The target was a DUF4189 domain-containing protein, with this sequence: MPPPRPTGEWIKTWGAIATSQSTGEAGTSIAKLTEGDARKSAINQCALGGASDCKVHLVYRNQCAAFATSHSDTYFQAAESKEVAVQLAKKNCEMGGTGSCKVMYSDCTNPIFKRY

The starting binder was a nanobody, numbered sequentially along its chain: EVQLVESGGGLVKPGGSLRLSCAASGFTFSSYAMAWFRQAPGKEREFVSAINIGGRTGYADSVKGRFTISRDNAKNSLYLQMNSLRAEDTAVYYCARQEEAYRGFILQLFLYWGQGTLVTVSS

Predicted structure:
């Protein structure tokens, strides 16, 4: 008769991408409950090799993201699907870059189920 | 086809040392960042160490100062020297390759990994 009561809720999550220009290292995060946690996690991962210039370039929520590189330039894109994020990142890289472009990372920040 | 074969695991007492090796084949080894991950029983796989194509290394805080990653591109081999071993280091250790050829390392891209080698640190 009535539907079951929910035992939790789906919570939209955050992701971030950070890079170091000097070393080329990158850090990424997904599934974080706050923007701050997403940023911190991406920076910590980027700095694992000792880079001191890690910077967050993209923060996204309940979306997908990709980054693509040419010779020395990096392009970041968020979109509603991984495929679109990848296509746009590569397209933007090809429009602005000086060499062949390669997509280095793509992922999505899916909701997570949090029990009450 | 890409293959990663780990070896060098075994039983060792606390405070002891082991050297793990990973033989790589089926790809241009020198063009990829490489890493070690480990998984203890009942726990999620965790990052241990990575090395990029230029030799820049990164370590998890729990192993920094005790473990040293290295690579020999002429032998297509990756190594992990593990010193001052502790019971908490007991795990299956996996060699991993970054999916894309890139000058740095990106932990989320270490998607290709071997079968692992067991390290047990126990009295």
């Amino acid at each position: 008769m009535p539907p079951p009561r929910p035992t939790g809720e789906w919570i939209k999550t955050w992701g971030a991408i950070a890079t170091s220009q000097s070393t080329g290292e990158a850090g990424t995060s997904i599934a974080k409950l706050t923007e701050g946690d997403a940023r911190k996690s991406a920076i910590n991962q980027c700095a694992l090799g000792g880079a001191s210039d890690c910077k967050v370039h993209l923060v996204y929520r309940n979306q997908c993201a990709a980054f693509a590189t040419s010779h020395s330039d990096t392009y970041f894109q968020a979109a509603e699907s991984k495929e679109v994020a990848v296509q746009l990142a590569k397209k933007n890289c090809e429009m602005g870059g000086t060499g062949s472009c390669k997509v280095m990372y793509s992922d999505c920040t899916n909701p997570i189920f949090k029990r009450y | 086809e890409v293959q990663l074969v780990e070896s060098g695991g075994g039983l060792v007492k606390p405070g002891g040392s082991l050297r793990l090796s990973c033989a790589a084949s089926g790809f241009t080894f020198s063009s990829y960042a490489m890493a070690w991950f480990r998984q203890a029983p009942g726990k999620e796989r965790e990052f241990v160490s990575a090395i990029n194509i230029g030799g820049r290394t990164g370590y998890a805080d729990s192993v920094k100062g005790r473990f040293t990653i290295s690579r020999d591109n002429a032998k297509n081999s990756l190594y992990l020297q593990m010193n001052s071993l502790r019971a908490e280091d007991t795990a299956v250790y996996y060699c991993a390759r970054q999916e894309e050829a890139y000058r740095g390392f990106i932990l989320q891209l270490f998607l290709y990994w071997g079968q692992g080698t067991l390290v047990t640190v126990s009295s």

Every structure here, and every gain, loss or tie in binding, was computed rather than measured.

In the first trial, predicted binding after A101E+I106L was on par with that of the starting design, which remained our reference, the best design so far. Both positions lay in the binder's CDR3 loop. A101 had made a backbone hydrogen bond to target K102, whereas E101 found no steady partner. L106 still rested on target A26 and F67, but traded M104 for Y105. Elsewhere, binder R56 and E100 gained salt bridges and F105 lost a backbone hydrogen bond, so gains and losses may have cancelled.

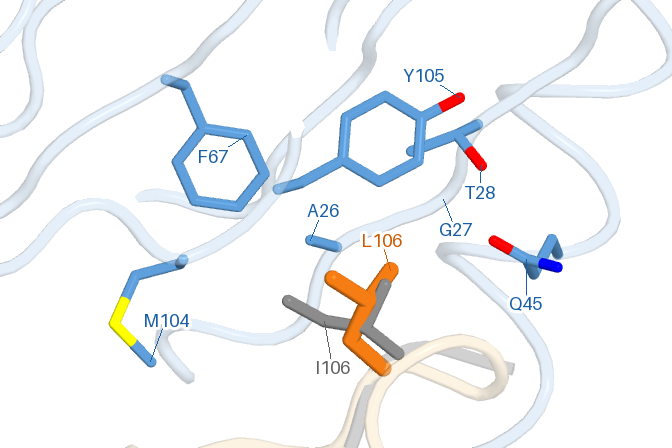
I106L is shown near target A26, F67, M104 and Y105, with the old side chain gray, the new one orange and target residues blue. Dashes in these pictures mark polar contacts in a single prediction; a bond that most other predictions lack is treated as absent in the text.

As a result of E100V+G104N, both in CDR3, predicted affinity was lost. The variant could not be placed reliably on the target. In the reference, E100 had leaned on target M104, and G104 had grazed target G24 and E25. Perhaps there was little room for a side chain at 104, but either replacement could have been responsible.

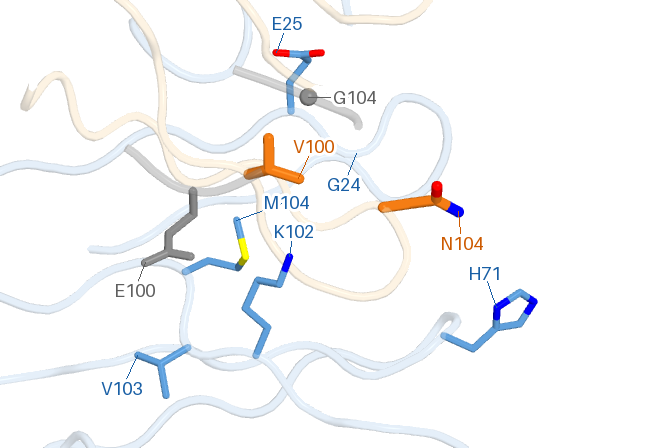
E100V+G104N is laid onto the reference pose, near target G24, E25, K102 and M104.

Modelled binding after T57E+Y102I moved downward from the reference, and no clear binding geometry emerged. T57, in CDR2, had only brushed target L48 and G49. Y102, in CDR3, had done more, lying against target G24 and M104 and hydrogen bonding to the G24 backbone. Isoleucine has neither the ring nor the hydroxyl, which made it a plausible cause, though the new charge at 57 may also have mattered.

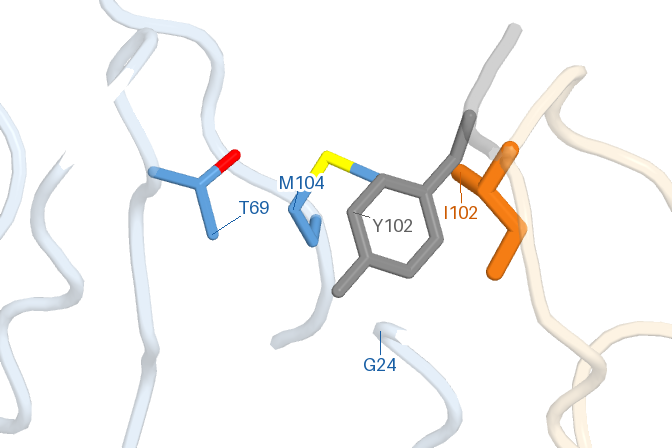
Y102I appears beside target G24, T69 and M104.

With F105W, the nanobody was predicted to rank above the reference as a binder. In CDR3, F105 had lain against target E25 and made a backbone hydrogen bond to it. W105 kept that packing, reached G49 in a target loop, and formed a backbone-to-backbone hydrogen bond with A26 in a target strand. Binder R103 also settled against target G24. The larger ring seemed better able to span strand and loop, and this design became the reference.

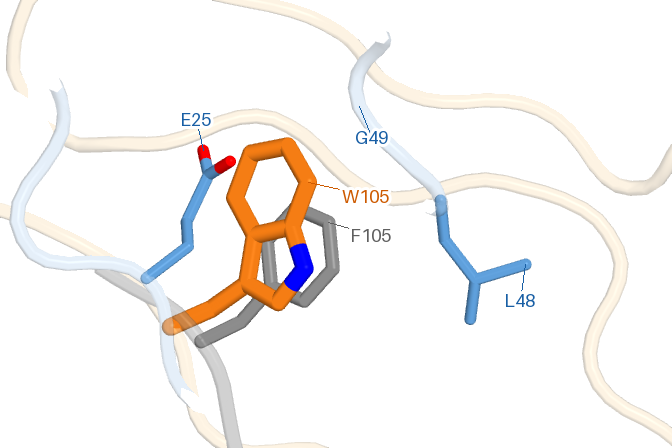
F105W is shown with target E25, L48 and G49.

Introduced into this binder, R103L was a predicted setback for binding. The CDR3 arginine had hydrogen bonded to the backbone of target Q21 and rested on G24, while leucine merely skimmed target T23. Backbone carbonyls in a loop can accept hydrogen bonds from a long donor such as arginine, and a leucine side chain has none to offer.

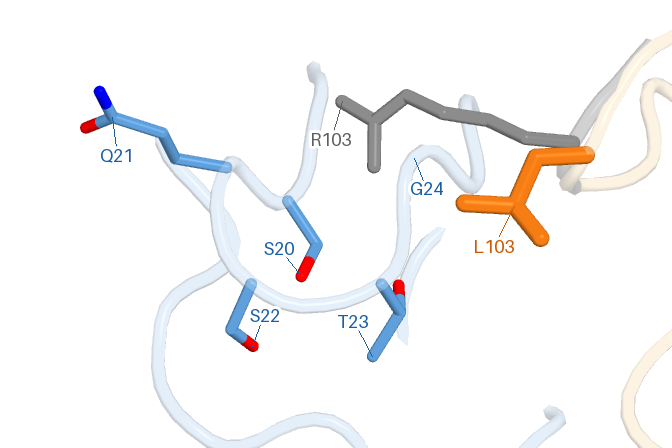
R103L is shown along target residues S20 to G24.

In terms of computed binding, R56E+Q108R made the binder far inferior to the reference, with no dependable placement. R56, in CDR2, had formed a salt bridge with target E25, touched T23 and G49, and hydrogen bonded to the G49 backbone. Q108, in CDR3, had hydrogen bonded to target T28 and lain against Y105. Reversing the charge beside E25 probably turned attraction into repulsion, although the trial did not separate that from the change at 108.

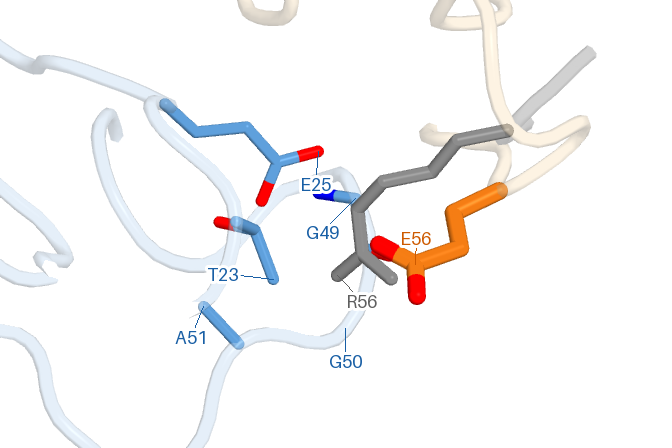
R56E appears with target T23, E25 and G49.

Predicted binding after R103L+L107Y was far worse than that of the reference, and the arrangement of the complex was uncertain. L107, in CDR3, had nestled against Q45 on a target helix and L48 in the loop beyond. R103L alone had cost less, so the tyrosine appeared to add harm of its own, possibly because its rigid ring fitted poorly there.

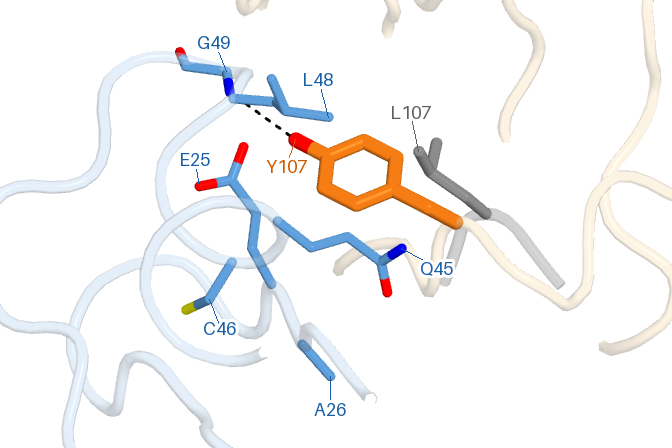
L107Y is shown near target Q45, L48 and G49.

As a result of R56S+G104S+I106V, much of the predicted affinity was lost, and no convincing complex formed. Serine could not reproduce the salt bridge from binder R56 to target E25. Valine offered less reach than I106 toward the hydrophobic patch of target A26, F67 and M104, and S104 added a side chain where glycine had passed close to target T23, G24 and E25. Any of these could have contributed.

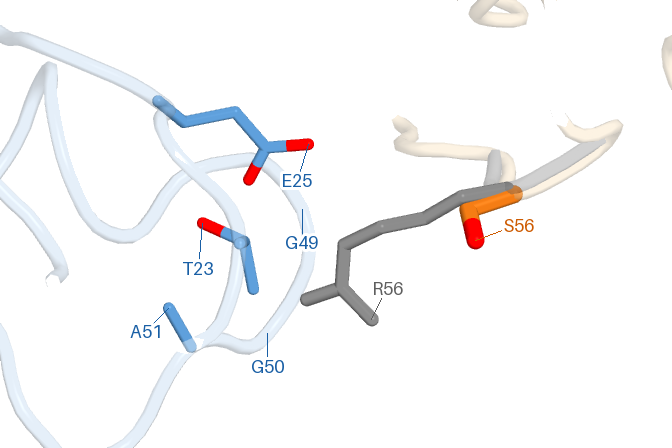
R56S is laid onto the reference pose, beside target T23, E25 and G49.

Per the model, binding after R103N+W105Y+I106E moved sharply downward from the reference. The new contacts could not be trusted, but the old ones suggested reasons. The replacements shortened the side chain that had reached target Q21, shrank the ring spanning target E25 and G49, and put a charge where I106 had met a nonpolar patch. Burying an unpaired charge is usually costly, though its share here was unknown.

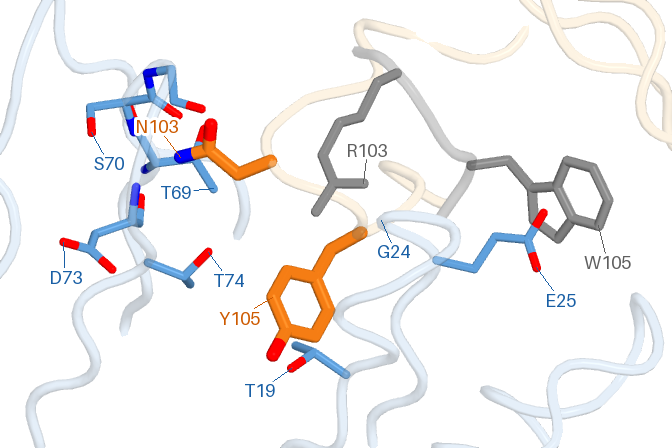
R103N+W105Y is overlaid on the reference pose, with target G24, E25, T69 and H71 among the residues drawn.

With R103Q alone, the design ranked below the reference in predicted binding. Glutamine lay against target T23 and G24, but the hydrogen bond to the Q21 backbone was gone. Since leucine had also lost that bond, the position seemed to need the reach or charge of arginine, and polarity alone did not suffice.

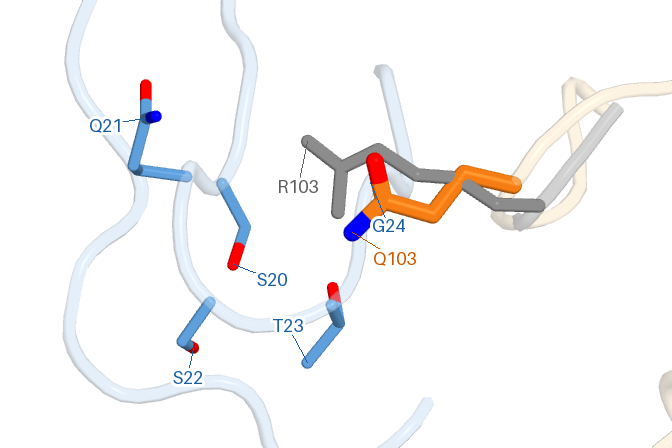
R103Q appears alongside target Q21, S22, T23 and G24.

Introduced into the reference, Y102N was a setback for modelled binding, leaving the binder's position unresolved. Asparagine can donate a hydrogen bond, as tyrosine presumably had to the backbone of target G24. It is much shorter, however, and probably could not replace the broad ring that had covered target G24 and M104.

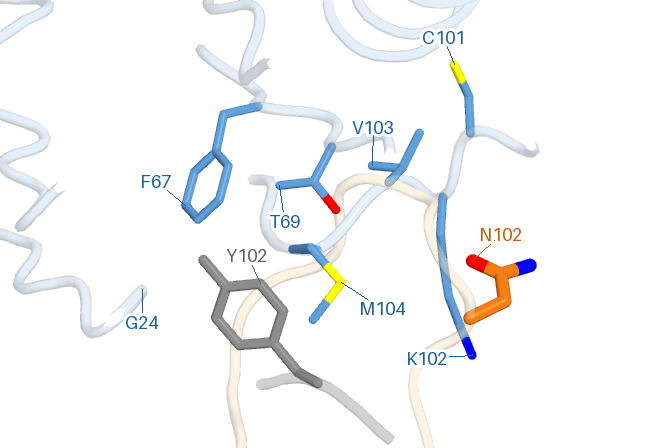
Y102N is laid onto the reference pose, near target G24, F67, T69 and M104.

In terms of predicted binding, L107R made the binder far inferior to the reference. No reliable docking remained. Leucine had supplied a compact nonpolar surface against target Q45 and L48, and a long, charged side chain was presumably a poor match for that spot, especially for the hydrophobic L48.

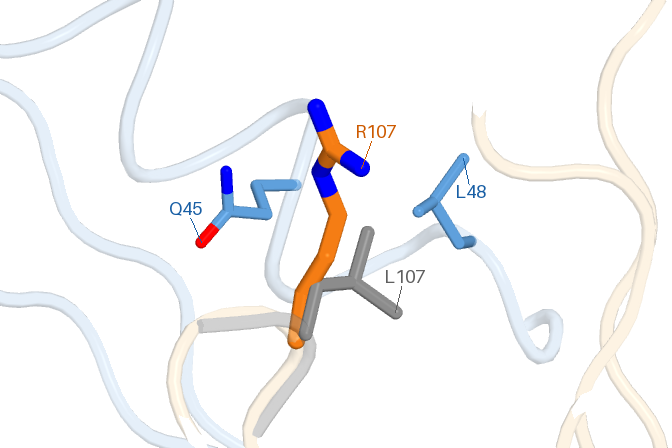
L107R is shown with target Q45 and L48.

Computed binding after Y102F was worse than that of the reference, again without a well-defined complex. This replacement kept the ring that had rested on target G24 and M104 and removed only the hydroxyl. That pointed to the hydrogen bond with the G24 backbone. Taken with Y102N, it suggested that binder position 102 needed both an aromatic surface and a donor.

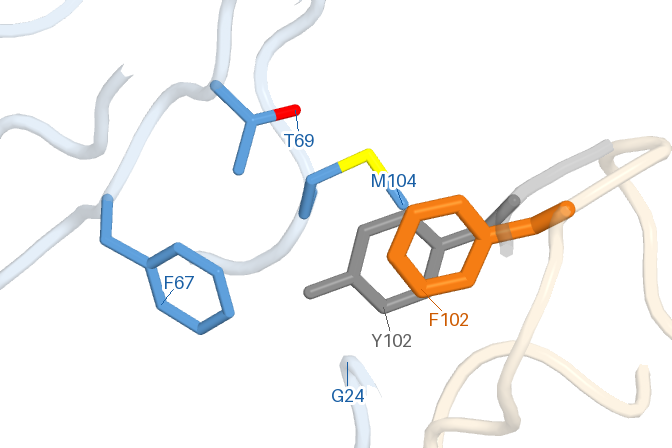
Y102F appears among target G24, F67, T69 and M104.

As a result of R56N+R103H, a great deal of predicted affinity was lost, and the binder had no settled orientation. The arginines had engaged the same stretch of target, R56 through its salt bridge to E25 and R103 through the Q21 backbone. Shorter, largely neutral side chains probably weakened both attachments at once.

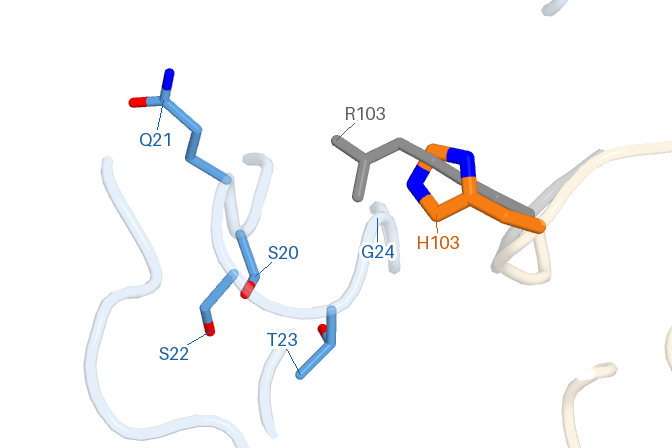
R103H is shown beside target residues S20 to G24.

Modelled binding after G58A+W105R moved far downward from the reference, with no trustworthy structure to inspect. G58, in CDR2, had made only glancing contact with target L48 and G49, while W105 had covered E25 and G49. Arginine might have paired with the acidic E25, yet no net benefit appeared. Losing the ring was one possible cause, and crowding from the new methyl group at 58 was another.

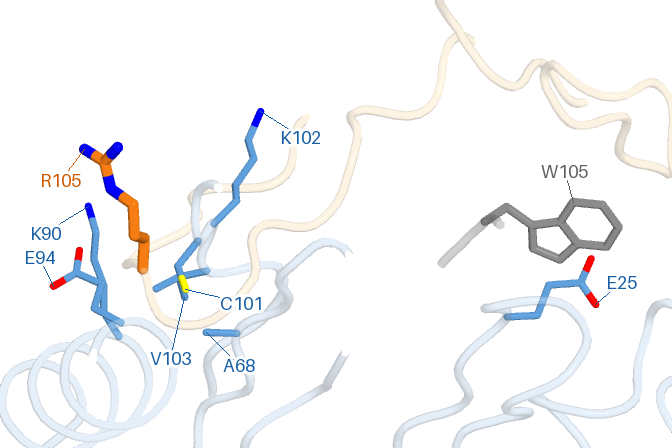
W105R is overlaid on the reference pose, with target E25, K90, E94 and K102 among the residues drawn.

With N52S+Y102W, the nanobody was predicted to rank far above the reference as a binder. W102 preserved the hydrogen bond to the target G24 backbone and the packing on G24 and M104, and extended to T69. Tryptophan combines a larger aromatic surface with an NH donor, which fitted the earlier results at this position. In CDR2, N52 had no steady contact in the reference, and S52 only brushed target E25. The contacts made W102 the likelier contributor, but neither replacement was tested alone. Both were carried into the new reference.

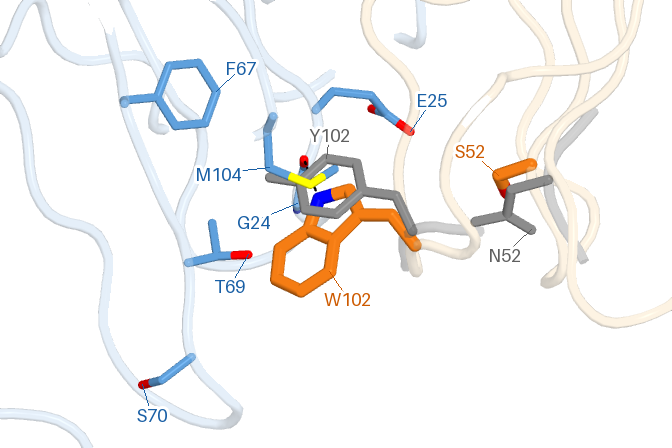
N52S+Y102W is shown with target G24, E25, T69 and M104.

Introduced into that binder, E99R+E100R+L109V was a predicted improvement for binding. Within CDR3, R100 kept the contact that glutamate had made with target M104, added packing on K102, and hydrogen bonded to the V103 backbone. R99 lightly touched target V103, where E99 had lacked a steady partner, and the contact at 109 shifted from target M104 to Y105. Fuller engagement of this target strand may have explained the gain, though no single replacement could be credited. This design became the reference.

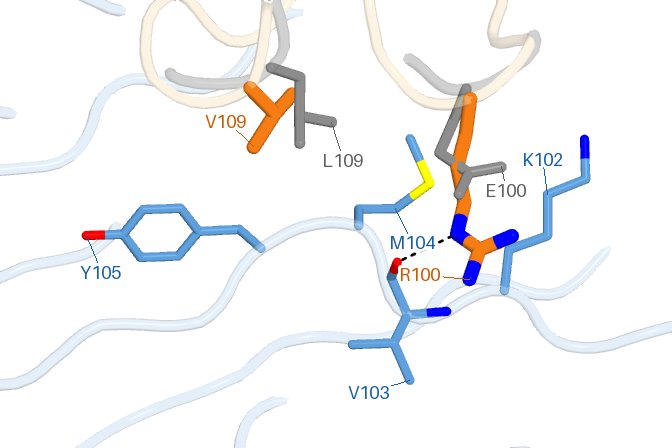
E100R+L109V appears along target K102, V103, M104 and Y105.

In terms of expected binding, L107V made the binder far inferior to that reference, and its placement became uncertain. Valine is still hydrophobic, but it is shorter and branches closer to the backbone, so it may have failed to reach target Q45 and L48. With tyrosine and arginine also faring badly, the site seemed to select for the particular shape of leucine.

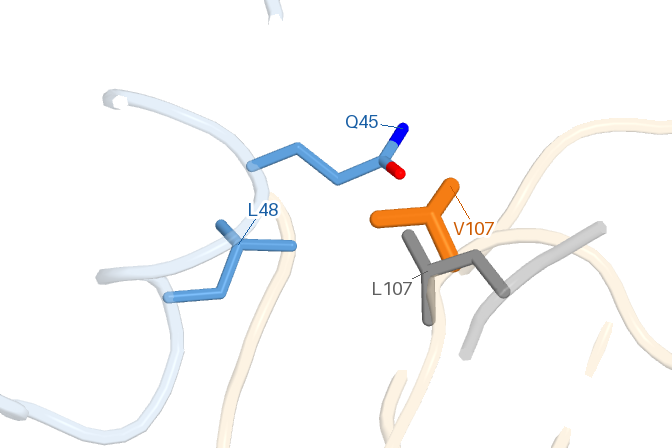
L107V is laid onto the reference pose, beside target Q45 and L48.

The best design overall therefore carried N52S+E99R+E100R+Y102W+F105W+L109V. It was predicted to bind far better than the start, with moderate confidence in the modelled interface.

Its sequence was: EVQLVESGGGLVKPGGSLRLSCAASGFTFSSYAMAWFRQAPGKEREFVSAISIGGRTGYADSVKGRFTISRDNAKNSLYLQMNSLRAEDTAVYYCARQRRAWRGWILQVFLYWGQGTLVTVSS

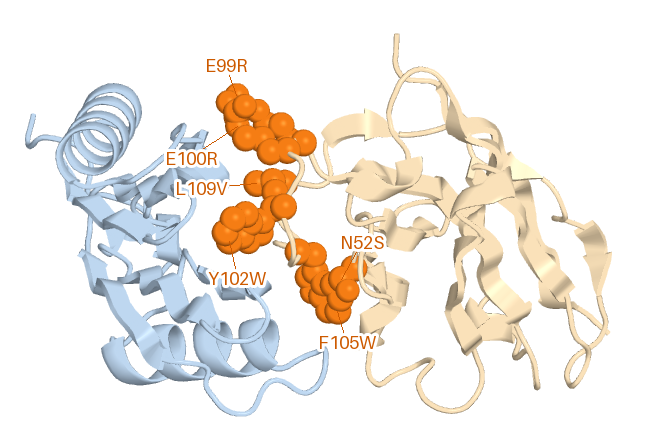
The whole final complex is shown with the target pale blue, the binder pale orange and the side chains that differ from the start as orange spheres.

So what did this target want from a binder? The predictions favored an interface carried mainly by CDR3, with large aromatic residues at 102 and 105. Binder position 102 did best with a ring that could also donate a hydrogen bond to the target G24 backbone, and 105 with a tryptophan spanning target E25 and G49. Position 106 suited a nonpolar residue such as isoleucine against target A26, F67 and M104, while 107 called for leucine against target Q45 and L48.

Around that core, the predictions favored arginine at 103, reaching the backbone of target Q21 to T23. On evidence from combined replacements only, they also favored arginine at 56, paired with target E25, and the set of R99, R100 and V109 along the target strand from K102 to Y105. Binder Q108 supplied hydrogen bonds to target T28 and Q45, and framework F47 rested on target L48.

The changes to avoid, by these predictions, were removing the ring or the donor at 102, shortening the arginine at 103, and altering the leucine at 107, even conservatively. Giving up the positive charge at 56 or placing a charge at 105 or 106 also looked unfavorable, although those were only tried alongside other replacements.